The surface that the binder covered on this target, a CHRD domain-containing protein from a Gemmatimonadota bacterium, was a patch of strands and neighbouring loops bearing both nonpolar and charged side chains. All structures and binding effects described here were predicted by a model, and none was measured.

Target sequence: MASRYFLGNLLVLAVLAAACGDDETGPSEERFASVLSGAGEVPAVATSASGSASLKLRGSTMDVTVSVSNLGGAFAVHIHGPATTGQEADPVVGLPIADGVTSGTLASVTGATATSLRGLTVMKGTVSFDSALVLIRKGLAYINVHTEANPDGEIRGHIGKSATSNPDPPGGGGY

Starting binder, a 113-residue nanobody: QVQLVESGGGLVQPGRSLRLSCAASGYSLSRFALAWYRQAPGKQRELVASITSGGDADYADSVKGRFTISRDNGKNTVYLQMNSLKPEDTAVYYCNVMWSRYWGQGTQVTVSS

Residues are numbered sequentially along each chain, not by an antibody scheme. Each variant was built on the baseline, the best design up to that point.

The first variant carried Y27I in CDR1. The tyrosine had no assignable contacts, because the starting binder could not be placed reliably on the target. Predicted binding was diminished by the mutation. The variant could not be placed either, so no contact explained the loss, and Y27 stayed.

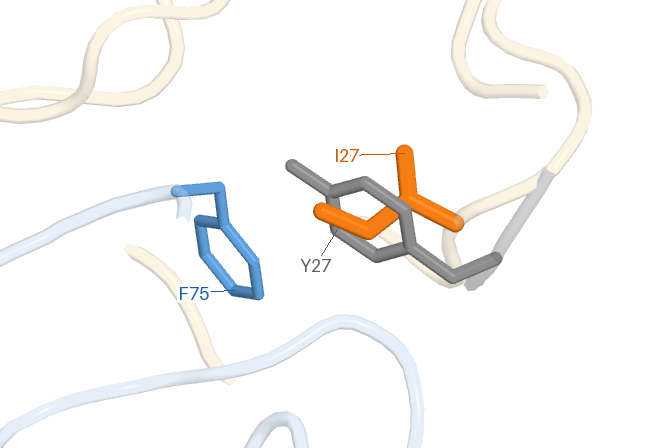
Y27I near target F75, with the old binder laid onto the new pose; in close-ups the old side chain is gray, the new one orange and target residues blue. In every panel, a dashed line is a polar contact in that particular model; only those that persist from model to model count as bonds in the text.

D58N+W99M+Y102I changed one CDR2 and two CDR3 residues, likewise without established contacts. The predicted affinity far exceeded that of the baseline, and all three mutations were carried forward. M99 lay among target H78, P91, V92, V93, G94, T121, V122 and M123, and its backbone hydrogen-bonded to H78. N58 met target K124, and I102 met target F75. Flexible methionine plausibly fitted this largely nonpolar site better than rigid tryptophan, though its share of the gain was not isolated.

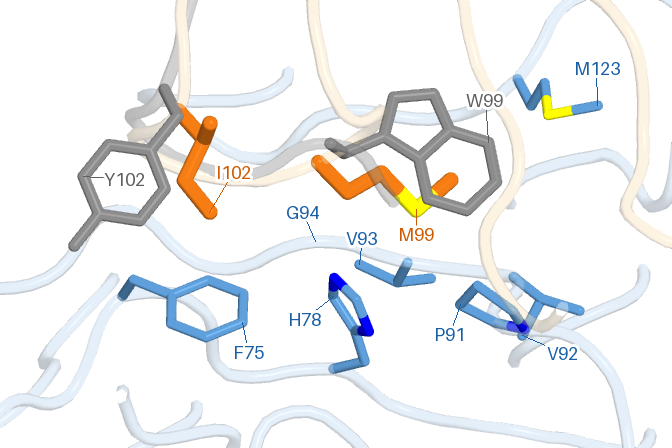
W99M and Y102I with target F75, H78, P91 to G94 and M123.

M98F replaced a CDR3 methionine that rested on target M123. Modelled affinity increased greatly, and the variant became the baseline. F98 kept that contact and also reached target T121, probably because a broad ring covered more of this surface.

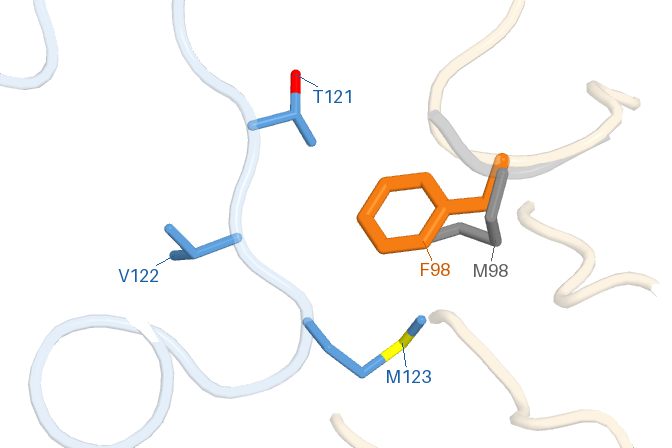
M98F with target T121, V122 and M123.

S100N altered a CDR3 serine lying against target F75. In the model it appeared to compromise binding severely, and S100 was retained. The binder no longer settled into a dependable position. The site may have needed serine's particular size and hydroxyl, which a longer amide could not mimic.

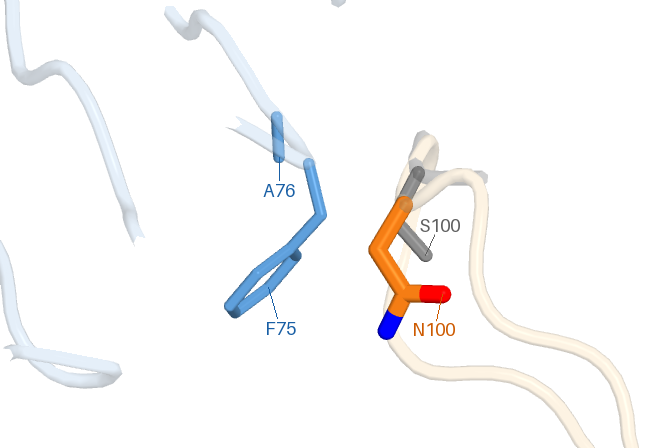
S100N with target F75 and A76.

S50L+R101I+I102L came next. In CDR2, S50 only grazed target M123. In CDR3, I102 touched target F75, while R101 contacted target F75, I97 and D99, with a backbone-to-backbone hydrogen bond to F75, a hydrogen bond to the I97 backbone and a salt bridge to D99. Together the mutations improved predicted binding, and all were kept.

L50 now lay against target K124, and L102 stayed on F75. I101 preserved the packing and the backbone bond to F75 but gave up arginine's other polar interactions. Binder Q1, T52 and S53 also lost contacts with target E148, M123 and D90, respectively. Leucine against the hydrocarbon stem of K124 may have outweighed these losses.

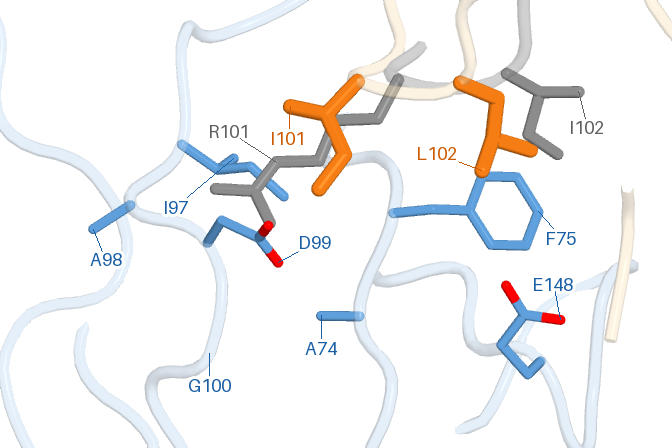
R101I and I102L with target A74, F75, I97 to G100 and E148.

In Y27L+Y59H+L102I, the original Y27 lay on target P151 and hydrogen-bonded to target D152, Y59 in CDR2 had no persistent contact, and L102 touched target F75. Predicted binding was essentially unaffected, so the baseline stood. L27 still met P151, I102 still met F75, and H59 remained uninvolved. The bond to D152 disappeared, as did the salt bridge from binder R31 to target E88 and the contact of binder F32 with target H146, while binder V2 reached target E148. The lost interactions seemed dispensable or compensated.

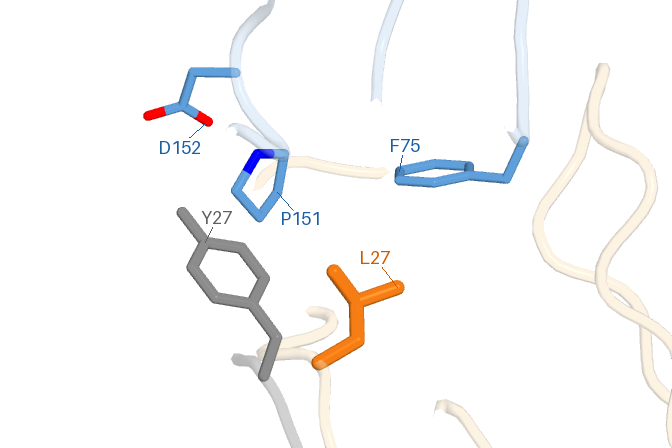
Y27L with target F75, P151 and D152.

Y27R+F32T+S100G removed the tyrosine at target P151 and D152, the serine at target F75, and a CDR1 phenylalanine that contacted target F75, H146 and P151. Its computed affinity trailed the baseline by a wide margin, and it was dropped. No reliable binding arrangement emerged. Losing two aromatic rings and loosening CDR3 with glycine could each have contributed.

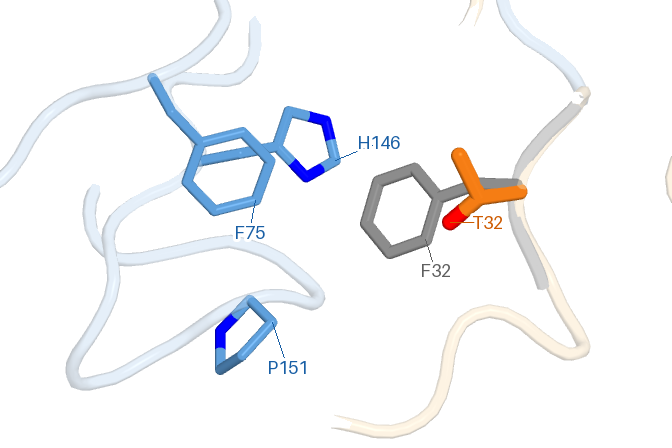
F32T with target F75, H146 and P151, the variant laid onto the earlier design's pose.

L102V shortened the leucine resting on target F75. Predicted affinity roughly matched the baseline, which was left unchanged. V102 still reached F75, and binder Y27 gained contact with that ring while losing its hydrogen bond to target D152. A smaller aliphatic group apparently sufficed.

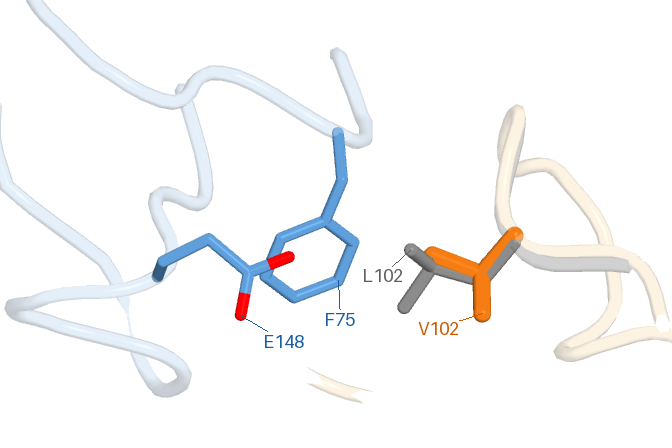
L102V with target F75 and E148.

L102I exchanged the same leucine on target F75 for its isomer. It appeared neutral in the predictions, and L102 remained. Isoleucine preserved the contact, suggesting that the position of the branch mattered little.

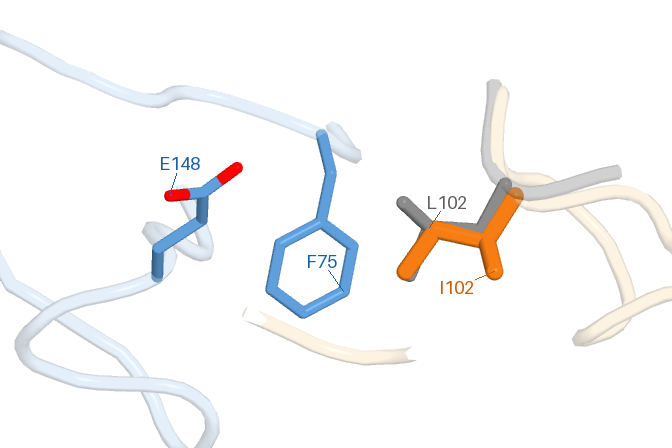
L102I with target F75 and E148.

L50S restored the original serine where leucine lay against target K124. It strongly impaired modelled binding and was not adopted. S50 instead touched target M123 and hydrogen-bonded to its backbone. Binder A33 gained contact with target P91, and binder S53 formed hydrogen bonds to target D90, but CDR1 suffered: Y27 lost its bond to target D152, R31 its packing against D152, and F32 its contact with target F75. This single reversion supported a role for L50 in the earlier gain. Its contact with K124 probably helped seat the binder in a way that the new hydrogen bonds could not.

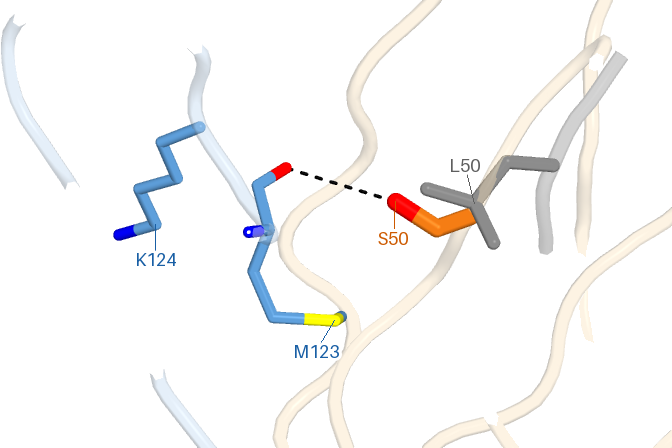
L50S with target M123 and K124.

L50I+N58D+L102Y changed both residues touching target K124, along with the leucine on target F75. Predicted binding was sharply diminished, and the baseline was kept. I50 met target M123 instead of K124, and D58 only brushed the lysine despite its complementary charge. Y102 stayed on F75 and hydrogen-bonded to target E148, while binder I101 lost contact with target D99. A weaker hold on K124 was a plausible cause, although the tyrosine could not be excluded.

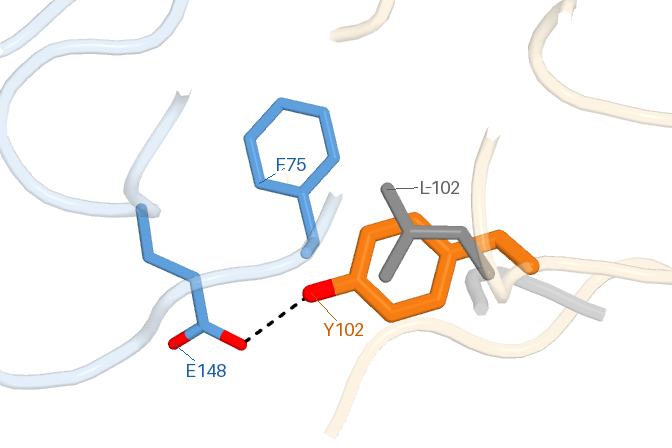
L102Y with target F75 and E148.

L50S+S100A+I101P replaced the leucine on target K124, the serine on target F75, and the isoleucine that contacted target F75, I97 and D99 and paired with the F75 backbone. The expected affinity fell far short of the baseline, and the variant was set aside. The model could not position it with confidence. Proline lacks an amide hydrogen and might have broken the backbone pairing, but L50S had already been costly alone.

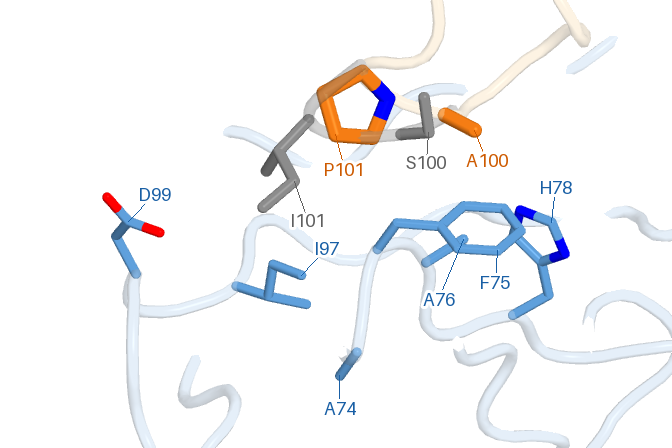
I101P and S100A with target A74, F75, A76, H78, I97 and D99.

In R31Y+F32R+I101Y, the outgoing CDR1 arginine formed salt bridges with target E88 and D152, F32 contacted target F75, H146 and P151, and I101 lay along target F75, I97 and D99. Computed affinity decreased steeply, and nothing was carried forward. The placement became uncertain. Lost charge pairing, a charge at the formerly aromatic position 32 and extra bulk at 101 were all possible reasons.

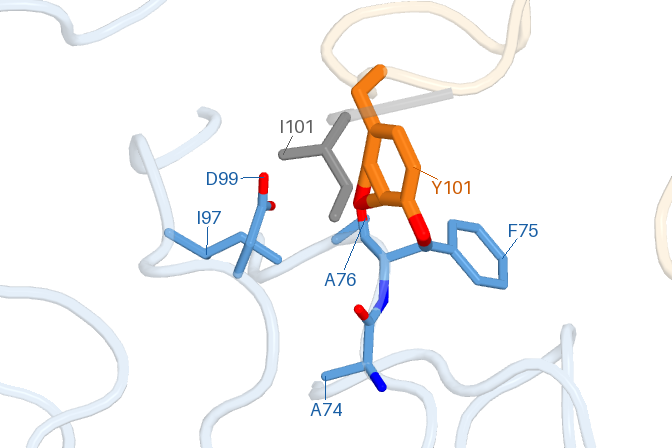
I101Y with target A74, F75, A76, I97 and D99.

Y27L+S100F+L102V altered the tyrosine at target P151 and D152 and two CDR3 residues on target F75. The combination appeared to compromise predicted binding badly and was discarded. It had no well-defined position on the target. Because Y27L and L102V had each been tolerated in other variants, S100F was the likeliest cause, consistent with a site particular to serine.

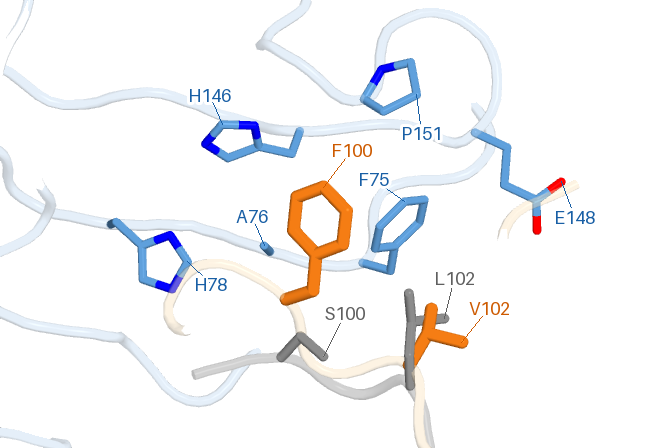
S100F and L102V with target F75, A76, H78, H146, E148 and P151.

F32V+T52W+L102M replaced the ring on target F75, H146 and P151, a CDR2 threonine that skimmed target M123, and the leucine on F75. It greatly impaired predicted binding, leaving the baseline in place. V32 made no lasting contact, W52 spread over target D90, P91 and M123, and M102 stayed on F75. Binder M99 gained target V92 but lost M123, and binder Y27 lost its bond to target D152. Removing the ring or crowding M99 with tryptophan might have been responsible.

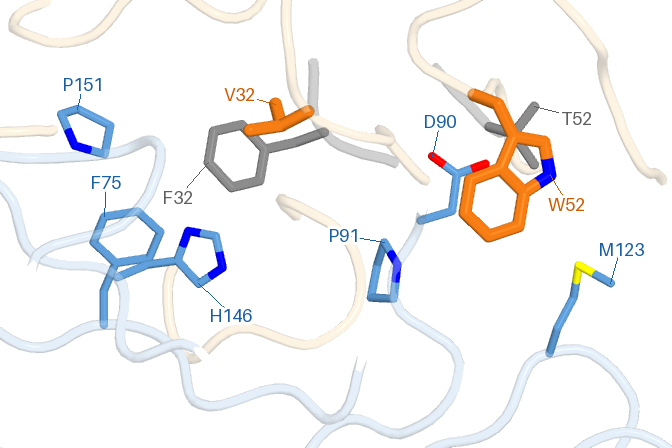
F32V and T52W with target F75, D90, P91, M123, H146 and P151.

F98L replaced the ring lying on target T121 and M123. Modelled binding was much diminished, and F98 was retained. L98 touched both residues and added a hydrogen bond from its backbone to target H78, and binder V2 reached target E148. However, binder Y27 lost its bond to target D152, R31 its packing against D152, and F32 its contact with target F75. Since methionine had also fared worse here, the ring probably both covered the site and helped orient the binder.

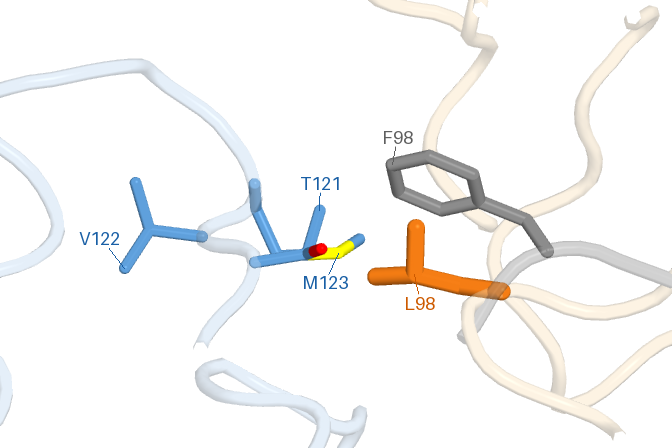
F98L with target T121, V122 and M123.

The best design overall was the baseline established by S50L+R101I+I102L. Relative to the start it carried S50L+D58N+M98F+W99M+R101I+Y102L, with far better predicted binding and a confidently modelled interface.

Final binder: QVQLVESGGGLVQPGRSLRLSCAASGYSLSRFALAWYRQAPGKQRELVALITSGGDANYADSVKGRFTISRDNGKNTVYLQMNSLKPEDTAVYYCNVFMSILWGQGTQVTVSS

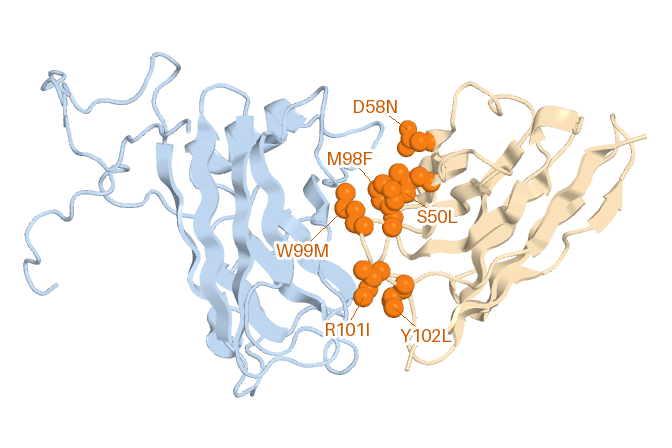
The final complex, with the target pale blue, the binder pale orange and the side chains that differ from the start as orange spheres.

The predictions favored an interface carried by a mostly nonpolar CDR3 and braced by the other two loops. Single mutations gave the firmest support to phenylalanine at binder position 98 over target T121 and M123, serine at 100 beside target F75, and leucine at 50 against target K124. Position 102 accepted leucine, isoleucine or valine on F75. Evidence from combined mutations pointed to methionine at 99 between target H78, P91 and M123, asparagine at 58 on K124, and phenylalanine at 32 against F75, H146 and P151. Position 101 paired with the F75 backbone as either arginine or isoleucine, and isoleucine was never shown to help by itself. Binder Y27 and R31 met the target's acidic loops, although the Y27 hydrogen bond and the R31 bridge to E88 could be lost without a net predicted cost.

The predictions argued against replacing the ring at 98 with an aliphatic chain, enlarging S100 or shrinking L50 to serine, and less directly against removing F32 or putting proline or tyrosine at 101. They did not favor variants that gained hydrogen bonds while giving up packing against target K124 or F75.